Side-chain replacements in an antibody Fv modelled against a bacterial DUF4287 protein

Target, a bacterial DUF4287 domain-containing protein: MKVARNLSDETIKNKTGKSTDEWNKIIEDFGSKNHTEIAKFLREKHKVNPWWAQIITNRYEWARGLRKI

Starting antibody Fv, heavy and light variable domains: VH: DVQLKQSGSSLVQPSQSLSVTCTVSGFSLTDYFVHWVRQSPGKGLEWLGVIDDDGITFYNAAFISRLSITKDNSKSQVFFKMNSLQARDTAIYYCARDSGDYYTDQPMAYWGQGTSVTVSS VL: DIQVTQTPSSLSASLGGKVTITCKTSQDVYGYLAWYQHKPGKGPRLLIHYSSTLEPGIPSRFSGSGSGRDYSFSISNLEPEDIATYYCLQYDPPLTFGGGTKLEIK

Co-folded model of the target and the binder:
């Protein structure tokens, strides 16, 4: 697991309305691997607060091996 | 007039807790995030955590076991608490405001005056 | 967690000269890198955000550049008030400061 360890899935769901797995599926269905496009999609189409849109995007990128240690 | 005013300097004994209050004016805590950052003599600046507009917190992983940030929106106050202080925790502690929207805005541009904390034996 | 390596840890330079400080991140931060000036007795001052965007009121002798994992900050025409410690901040959440660069002017 390469996501920030101090964020629980309950925290993500309470703040954004969806779990990490739900967001990852939504992003996968959107079909982009571009960080800026994904964050914009979350902000504009799903009304996610910009800070949390970046966090969700970062978690998706870790889950798909798009980020490195 | 955006302003963040912090409670005064503290002398803390080892293993005791630190509490710092950041009182804000010129903006509402329901519209902005407040971060906590410290500057230690040997280590420079370290980001400790943030409380968002809704009161949700996100902490630096190194501090999560002993750090608590809370707020009272009606009093315009943010409360920082850190437990189990040791000598290495001697630092100046700052609160800072940003919008959390780094797509359109800059990070932490407005800072408190700092609270000097000394951990003595 | 994103690691940030800032070099050098200290600098000594002459008035009117130029210095360059670098920050390397452990992964791409997509330009979300800022530069702060910190003087004793004051809160940190934001100079540059998003790699190269100069804050209002900051002289143009301060500049920043970079992308990906490699970022640079320069001060030209050094003045006595530039004596400070300078930090980069990676702010693609979570936030990570560089180790700082103490600047002295001889």
């Amino acid at each position: 697991m390469k996501v920030a360890r101090n964020l629980s899935d309950e925290t993500i769901k309470n703040k954004t309305g969806k779990s990490t797995d739900e967001w990852n599926k939504i992003i996968e269905d959107f079909g982009s691997k571009n960080h800026t496009e994904i964050a914009k999609f979350l902000r504009e189409k799903h009304k996610v607060n910009p800070w949390w849109a970046q966090i969700i995007t970062n978690r998706y990128e870790w889950a798909r091996g798009l980020r490195k240690i | 007039d955006v302003q963040l005013k912090q409670s005064g300097s503290s002398l803390v004994q080892p293993s005791q807790s630190l509490s710092v209050t950041c009182t804000v004016s010129g903006f509402s805590l329901t519209d902005y995030f407040v971060h906590w950052v410290r500057q230690s003599p040997g280590k420079g600046l370290e980001w400790l955590g943030v409380i968002d507009d809704d009161g949700i917190t996100f902490y630096n992983a190194a501090f999560i076991s002993r750090l608590s940030i809370t707020k009272d929106n009606s009093k315009s106050q943010v409360f920082f608490k850190m437990n189990s202080l040791q000598a290495r925790d001697t630092a100046i502690y700052y609160c800072a405001r940003d919008s959390g929207d780094y797509y359109t805005d800059q990070p932490m541009a407005y800072w408190g005056q700092g609270t000097s904390v000394t951990v003595s034996s | 967690d994103i690691q940030v390596t800032q070099t050098p840890s200290s600098l000594s330079a002459s008035l009117g000269g130029k210095v360059t400080i670098t920050c390397k991140t452990s992964q791409d931060v997509y330009g979300y890198l800022a530069w702060y000036q910190h003087k004793p007795g004051k809160g940190p001052r934001l100079l540059i955000h998003y790699s190269s965007t100069l804050e209002p009121g900051i002289p143009s002798r301060f500049s920043g550049s970079g992308s990906g994992r490699d970022y640079s900050f320069s001060i030209s025409n050094l003045e006595p008030e530039d004596i400070a410690t300078y930090y980069c901040l990676q702010y693609d959440p979570p936030l990570t400061f560089g180790g700082g660069t103490k600047l002295e002017i001889k």

The site is largely helical. In the starting model, target W51 is surrounded by heavy F33, H35, V50, F58 and Y102 and by light P93 and L95. Heavy D52, D53 and D54 form salt bridges with target K15, while light D92 reaches target Q54, N58 and R67. Residues are numbered sequentially along each chain, and those marked heavy or light belong to the antibody. All structures and outcomes here are computed predictions, not laboratory measurements. Each design is built on the current lead, initially the starting Fv, and compared with it.

Grafting heavy D54Q/Y59Q onto the current lead loosens its predicted grip on the target. Heavy D54, in CDR-H2, pairs with target K15, whereas heavy Y59 has no persistent target contact. Glutamine cannot form that salt bridge, but the variant has no reliable pose and the effects of the two replacements cannot be separated.

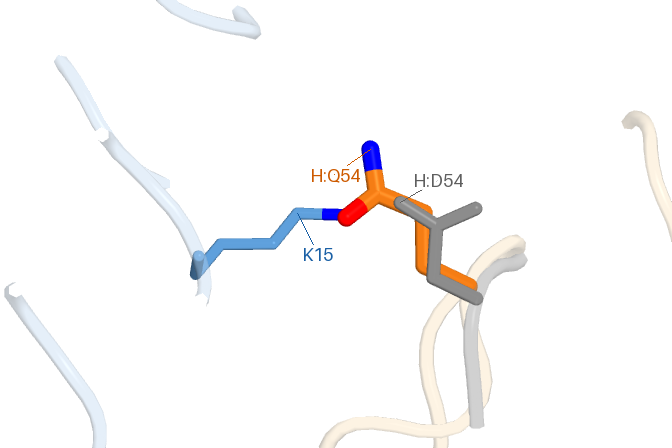
Heavy D54Q near target K15, overlaid on the earlier pose, with the old side chain gray, the new one orange and target residues blue, as in all close-ups. Throughout, dashed lines are the polar contacts of just the one model drawn; the text follows the consensus of the predictions, so the two can differ.

By the model's reckoning, heavy D52Y gives a weaker binder than the current lead. The aspartate both pairs with target K15 and hydrogen bonds to target W52. Tyrosine is neutral and much larger, so it probably cannot serve both partners, although its placement is unresolved.

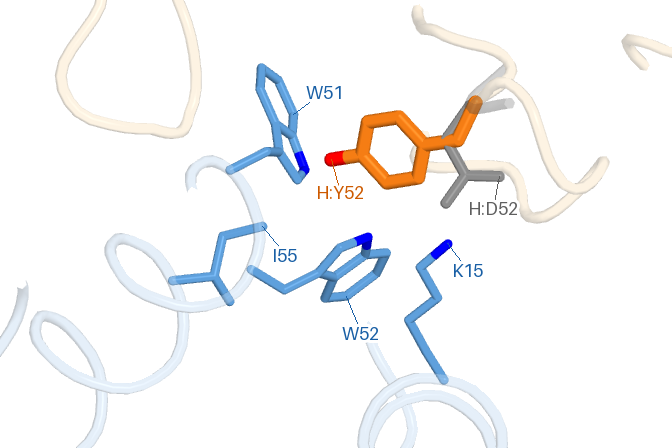
Heavy D52Y overlaid on the earlier pose, with target K15, W51, W52 and I55.

The predicted outcome of heavy F33R/D54E is a loss of target engagement, and the docking becomes uncertain. Arginine puts a charge where a CDR-H1 phenyl ring lay against target W51. Glutamate keeps the negative charge facing target K15 but lengthens the side chain. Either change could be responsible.

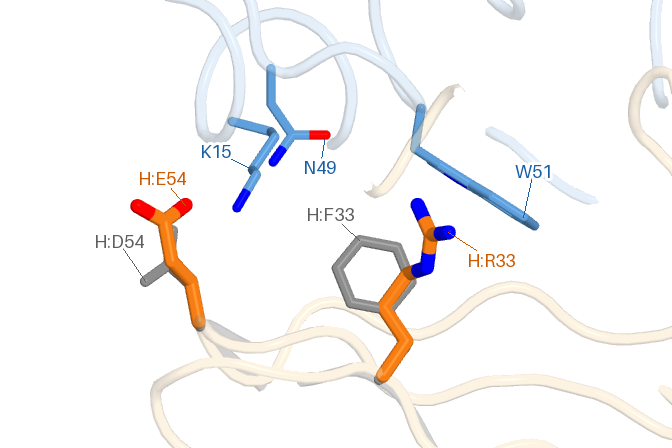
Heavy F33R/D54E overlaid on the earlier pose, with target K15, N49 and W51.

With heavy F33Q alone, predicted binding appears diminished, and no dependable pose emerges. Glutamine is uncharged, which suggests that losing the nonpolar ring beside target W51 is costly even when no charge is introduced.

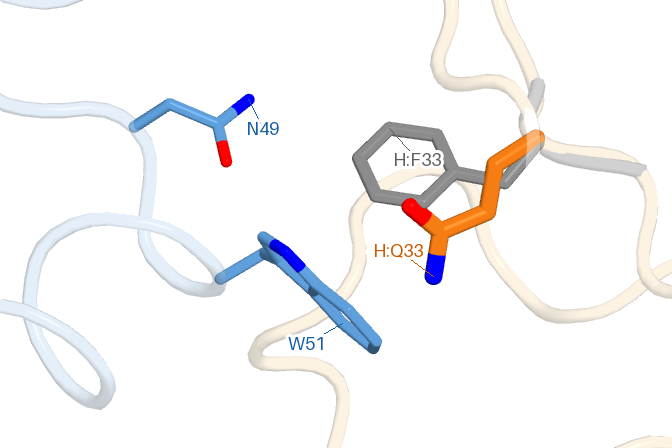
Heavy F33Q overlaid on the earlier pose, with target N49 and W51.

Carrying heavy D52N, the modelled complex appears less stable than the current lead, and its geometry is uncertain. Asparagine is close to aspartate in size and can still hydrogen bond, but it cannot form a salt bridge with target K15. Taken with the tyrosine result, this points to a need for the carboxylate itself.

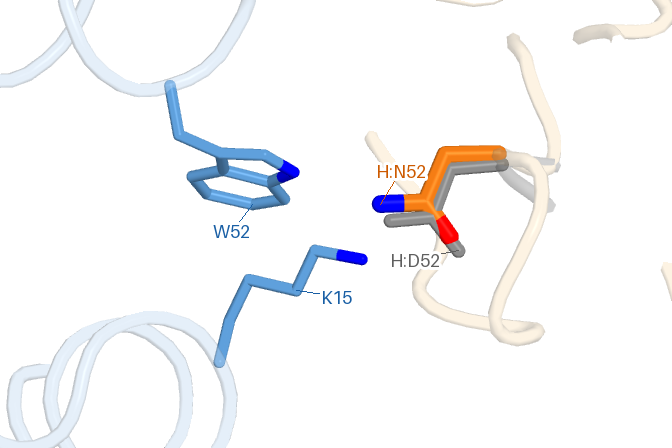
Heavy D52N overlaid on the earlier pose, with target K15 and W52.

Introducing heavy D53N weakens the predicted hold on the target. This aspartate also pairs with target K15, and with the amide in its place the model finds no convincing arrangement. The neighbouring acids apparently do not make up for the missing charge.

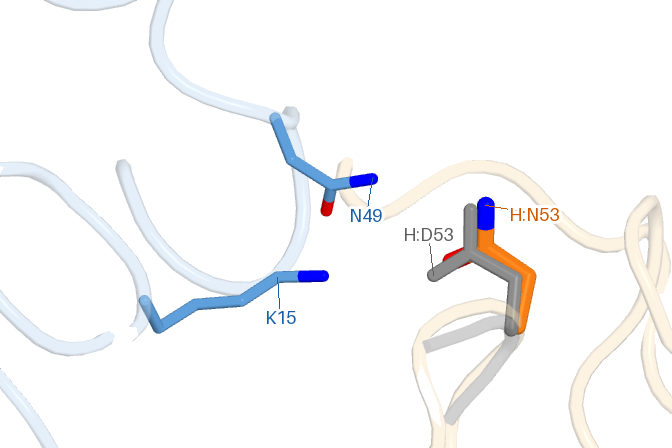
Heavy D53N overlaid on the earlier pose, with target K15 and N49.

The heavy D52N/G100F variant is predicted to bind more weakly than the current lead and cannot be placed reliably. Heavy G100, in CDR-H3, only grazes target P50 and W51. A ring there fails to rescue the loss already seen with heavy D52N, and its own effect remains unknown.

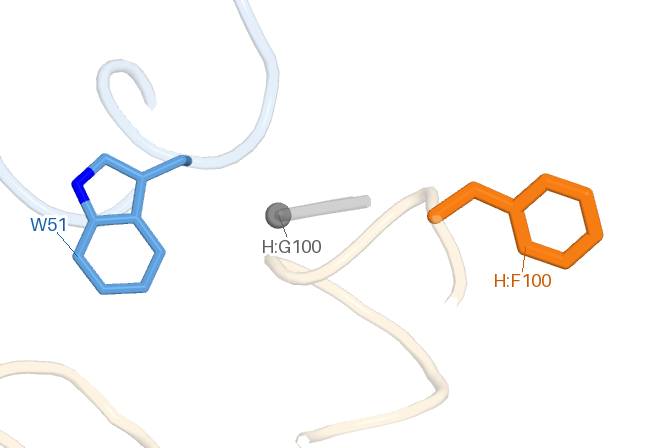
Heavy G100F, from the D52N/G100F design, overlaid on the earlier pose beside target W51.

For heavy Q106N/light Y30H, the computed outcome is improved engagement, and this design becomes the current lead. Heavy position 106 in CDR-H3 has no lasting target contact before or after. In CDR-L1, light Y30 rests against target H35 and R67, while the smaller histidine keeps only the H35 contact. These contacts do not explain the gain, and neither replacement can be credited alone.

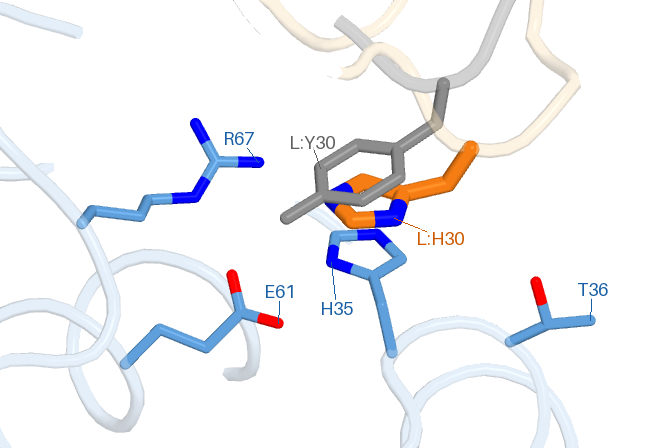
Light Y30H with target H35, T36, E61 and R67.

In the presence of light D92H, predicted binding appears greatly diminished. The CDR-L3 aspartate hydrogen bonds to target Q54 and N58 and forms a salt bridge with target R67. Histidine leaves no trustworthy pose, plausibly because it both removes the negative charge and pushes a ring into this polar cluster.

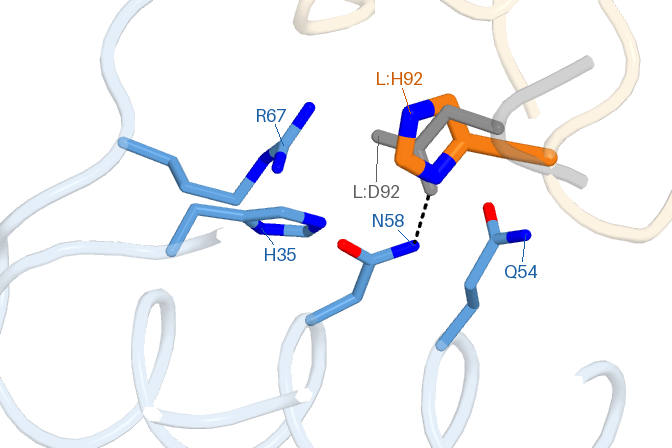
Light D92H with target H35, Q54, N58 and R67.

Carrying heavy Y102P, the modelled complex appears about as stable as the current lead. In the lead, this CDR-H3 tyrosine now makes a backbone hydrogen bond to target R43 and lies against target K47, V48 and N49. Proline instead meets target P50 and W51, and heavy F58 loses contact with target W52. The exchange seems roughly even, and the replacement is not kept.

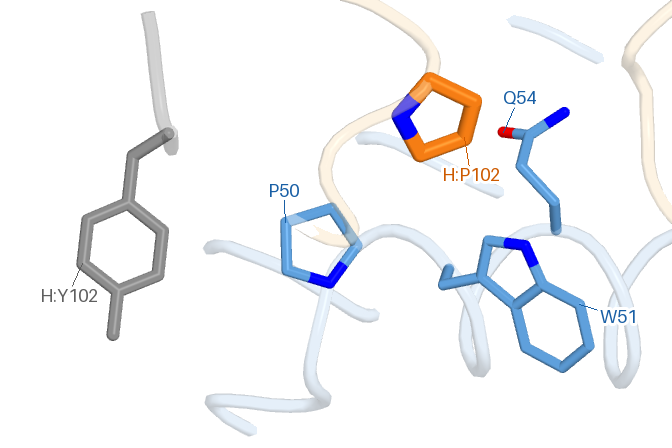
Heavy Y102P with target P50, W51 and Q54, the earlier binder overlaid on the new pose.

Grafting heavy F33S/Y103V onto the current lead sharply loosens its predicted grip and leaves the pose undefined. In the lead, heavy F33 covers target N49, W51 and W52, while heavy Y103 contacts target E44 and hydrogen bonds to target K47. Both rings give way to small side chains. The result agrees with the earlier losses at heavy 33, but the share due to heavy Y103V is unknown.

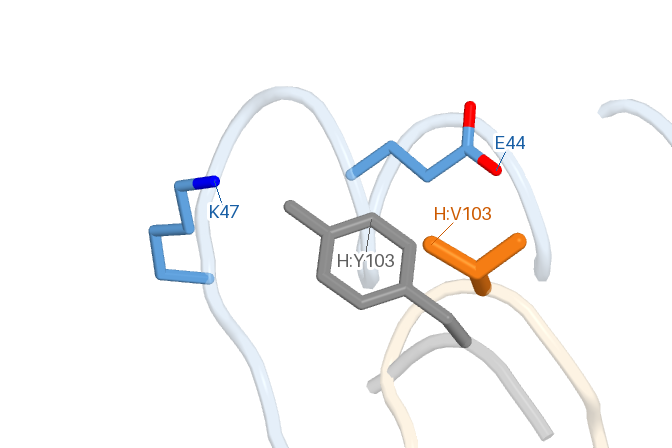
Heavy Y103V, from the F33S/Y103V design, with target E44 and K47.

By the model's reckoning, light P94F gives a stronger binder, and it becomes the current lead. The CDR-L3 proline touches target V3, whereas phenylalanine reaches target A4, L7, W51 and I55. A large nonpolar ring probably suits this hydrophobic patch better. The pose also shifts: heavy Y103 now contacts and hydrogen bonds to target H35, and light D1 pairs with target R5. Heavy V50 moves off target W51, and light H30 off target H35.

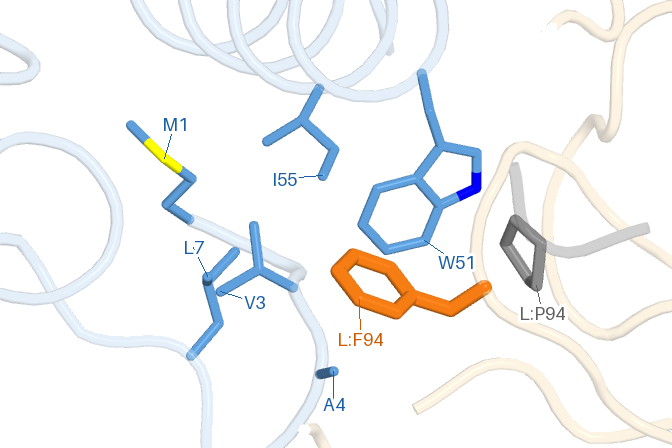
Light P94F with target M1, V3, A4, L7, W51 and I55.

The predicted outcome of heavy D54G/D105Y is little change in engagement, so the current lead stands. Glycine gives up the salt bridge and only brushes target K15. At heavy 105 in CDR-H3, tyrosine lies against target P50, where aspartate had no consistent contact. In the shifted pose, heavy V50 regains target W51, heavy I56 meets target T11 and heavy Y102 hydrogen bonds to target E44, while heavy I64, G100 and D101 lose contacts. Either heavy D54 is dispensable in this background or the tyrosine offsets its loss.

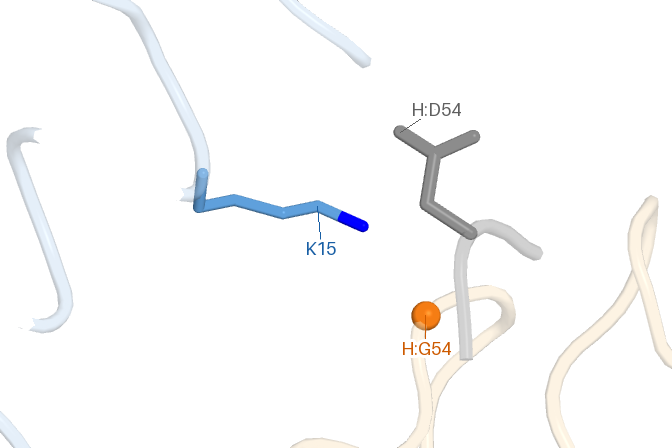
Heavy D54G, from the D54G/D105Y design, beside target K15.

With heavy D105Y/light Q27L, predicted binding appears enhanced, and both replacements enter the current lead. Heavy Y105 again meets target P50, and the pose shifts with much the same exchange of contacts, this time with heavy D54 retained. In CDR-L1, light Q27 contacts target W62, and leucine extends this to target I69. Both new side chains plausibly help by covering nonpolar surface, but neither is tested alone.

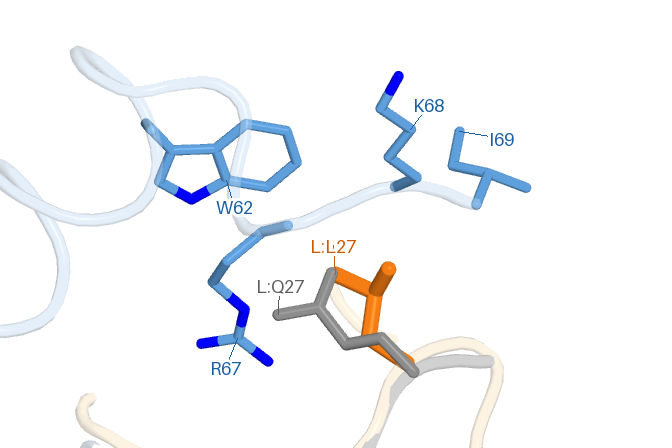
Light Q27L with target W62, R67, K68 and I69, the earlier binder overlaid on the new pose.

Carrying heavy G100P/light D92N, the modelled complex appears less stable than the current lead, which is retained. Proline makes marginal contact with target P50, where glycine now has no regular partner. Light N92 hydrogen bonds to target H35, Q54 and N58 but lacks the aspartate's salt bridge to target R67. Heavy F58, heavy Y105 and light Y32 gain contacts, while heavy Y102 loses target E44, and heavy T104 and light Y91 lose target Q54. The missing charge is a likely cause, consistent with light D92H, although proline may also constrain CDR-H3.

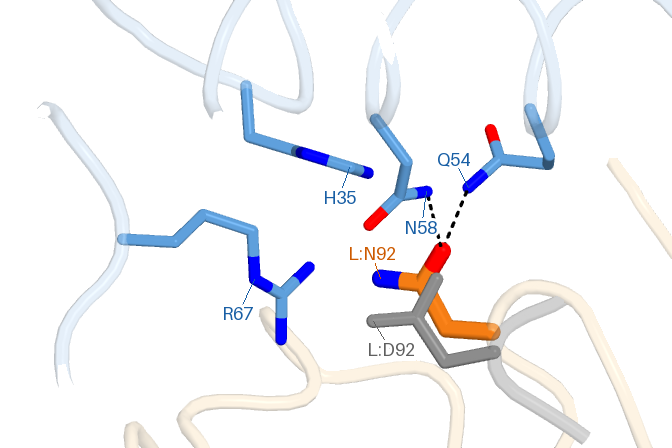
Light D92N, from the heavy G100P/light D92N design, with target H35, Q54, N58 and R67.

The best design overall carries heavy D105Y/Q106N and light Q27L/Y30H/P94F. It is predicted to bind far better than the starting Fv, and its interface is modelled with confidence.

Final sequence: VH: DVQLKQSGSSLVQPSQSLSVTCTVSGFSLTDYFVHWVRQSPGKGLEWLGVIDDDGITFYNAAFISRLSITKDNSKSQVFFKMNSLQARDTAIYYCARDSGDYYTYNPMAYWGQGTSVTVSS VL: DIQVTQTPSSLSASLGGKVTITCKTSLDVHGYLAWYQHKPGKGPRLLIHYSSTLEPGIPSRFSGSGSGRDYSFSISNLEPEDIATYYCLQYDPFLTFGGGTKLEIK

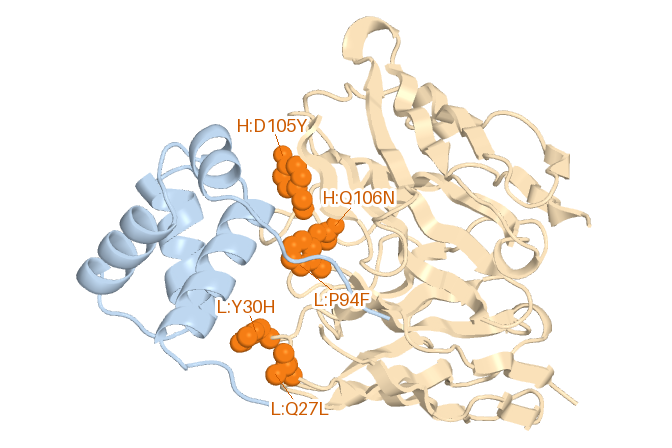
The whole final complex, with the target pale blue, the antibody pale orange and side chains that differ from the start shown as orange spheres.

For this target, the predictions favor a nonpolar core around W51 flanked by acidic side chains. Heavy F33, V50 and F58 form that core with light F94, whose ring is the only isolated improvement and rests on target V3 and W51 in the final model. Aspartate is preferred at heavy 52 and 53, facing target K15, and at light 92, facing target Q54 and R67. Heavy 54 and 102 appear more tolerant. At the edges, the preferred design places heavy Y105 on target P50, light L27 on target W62 and I69, and light H30 on target H35, though each is supported only as part of a pair. The predictions argue against polar or charged replacements for heavy F33, and against neutralizing heavy D52, heavy D53 or light D92, even with an amide of similar size.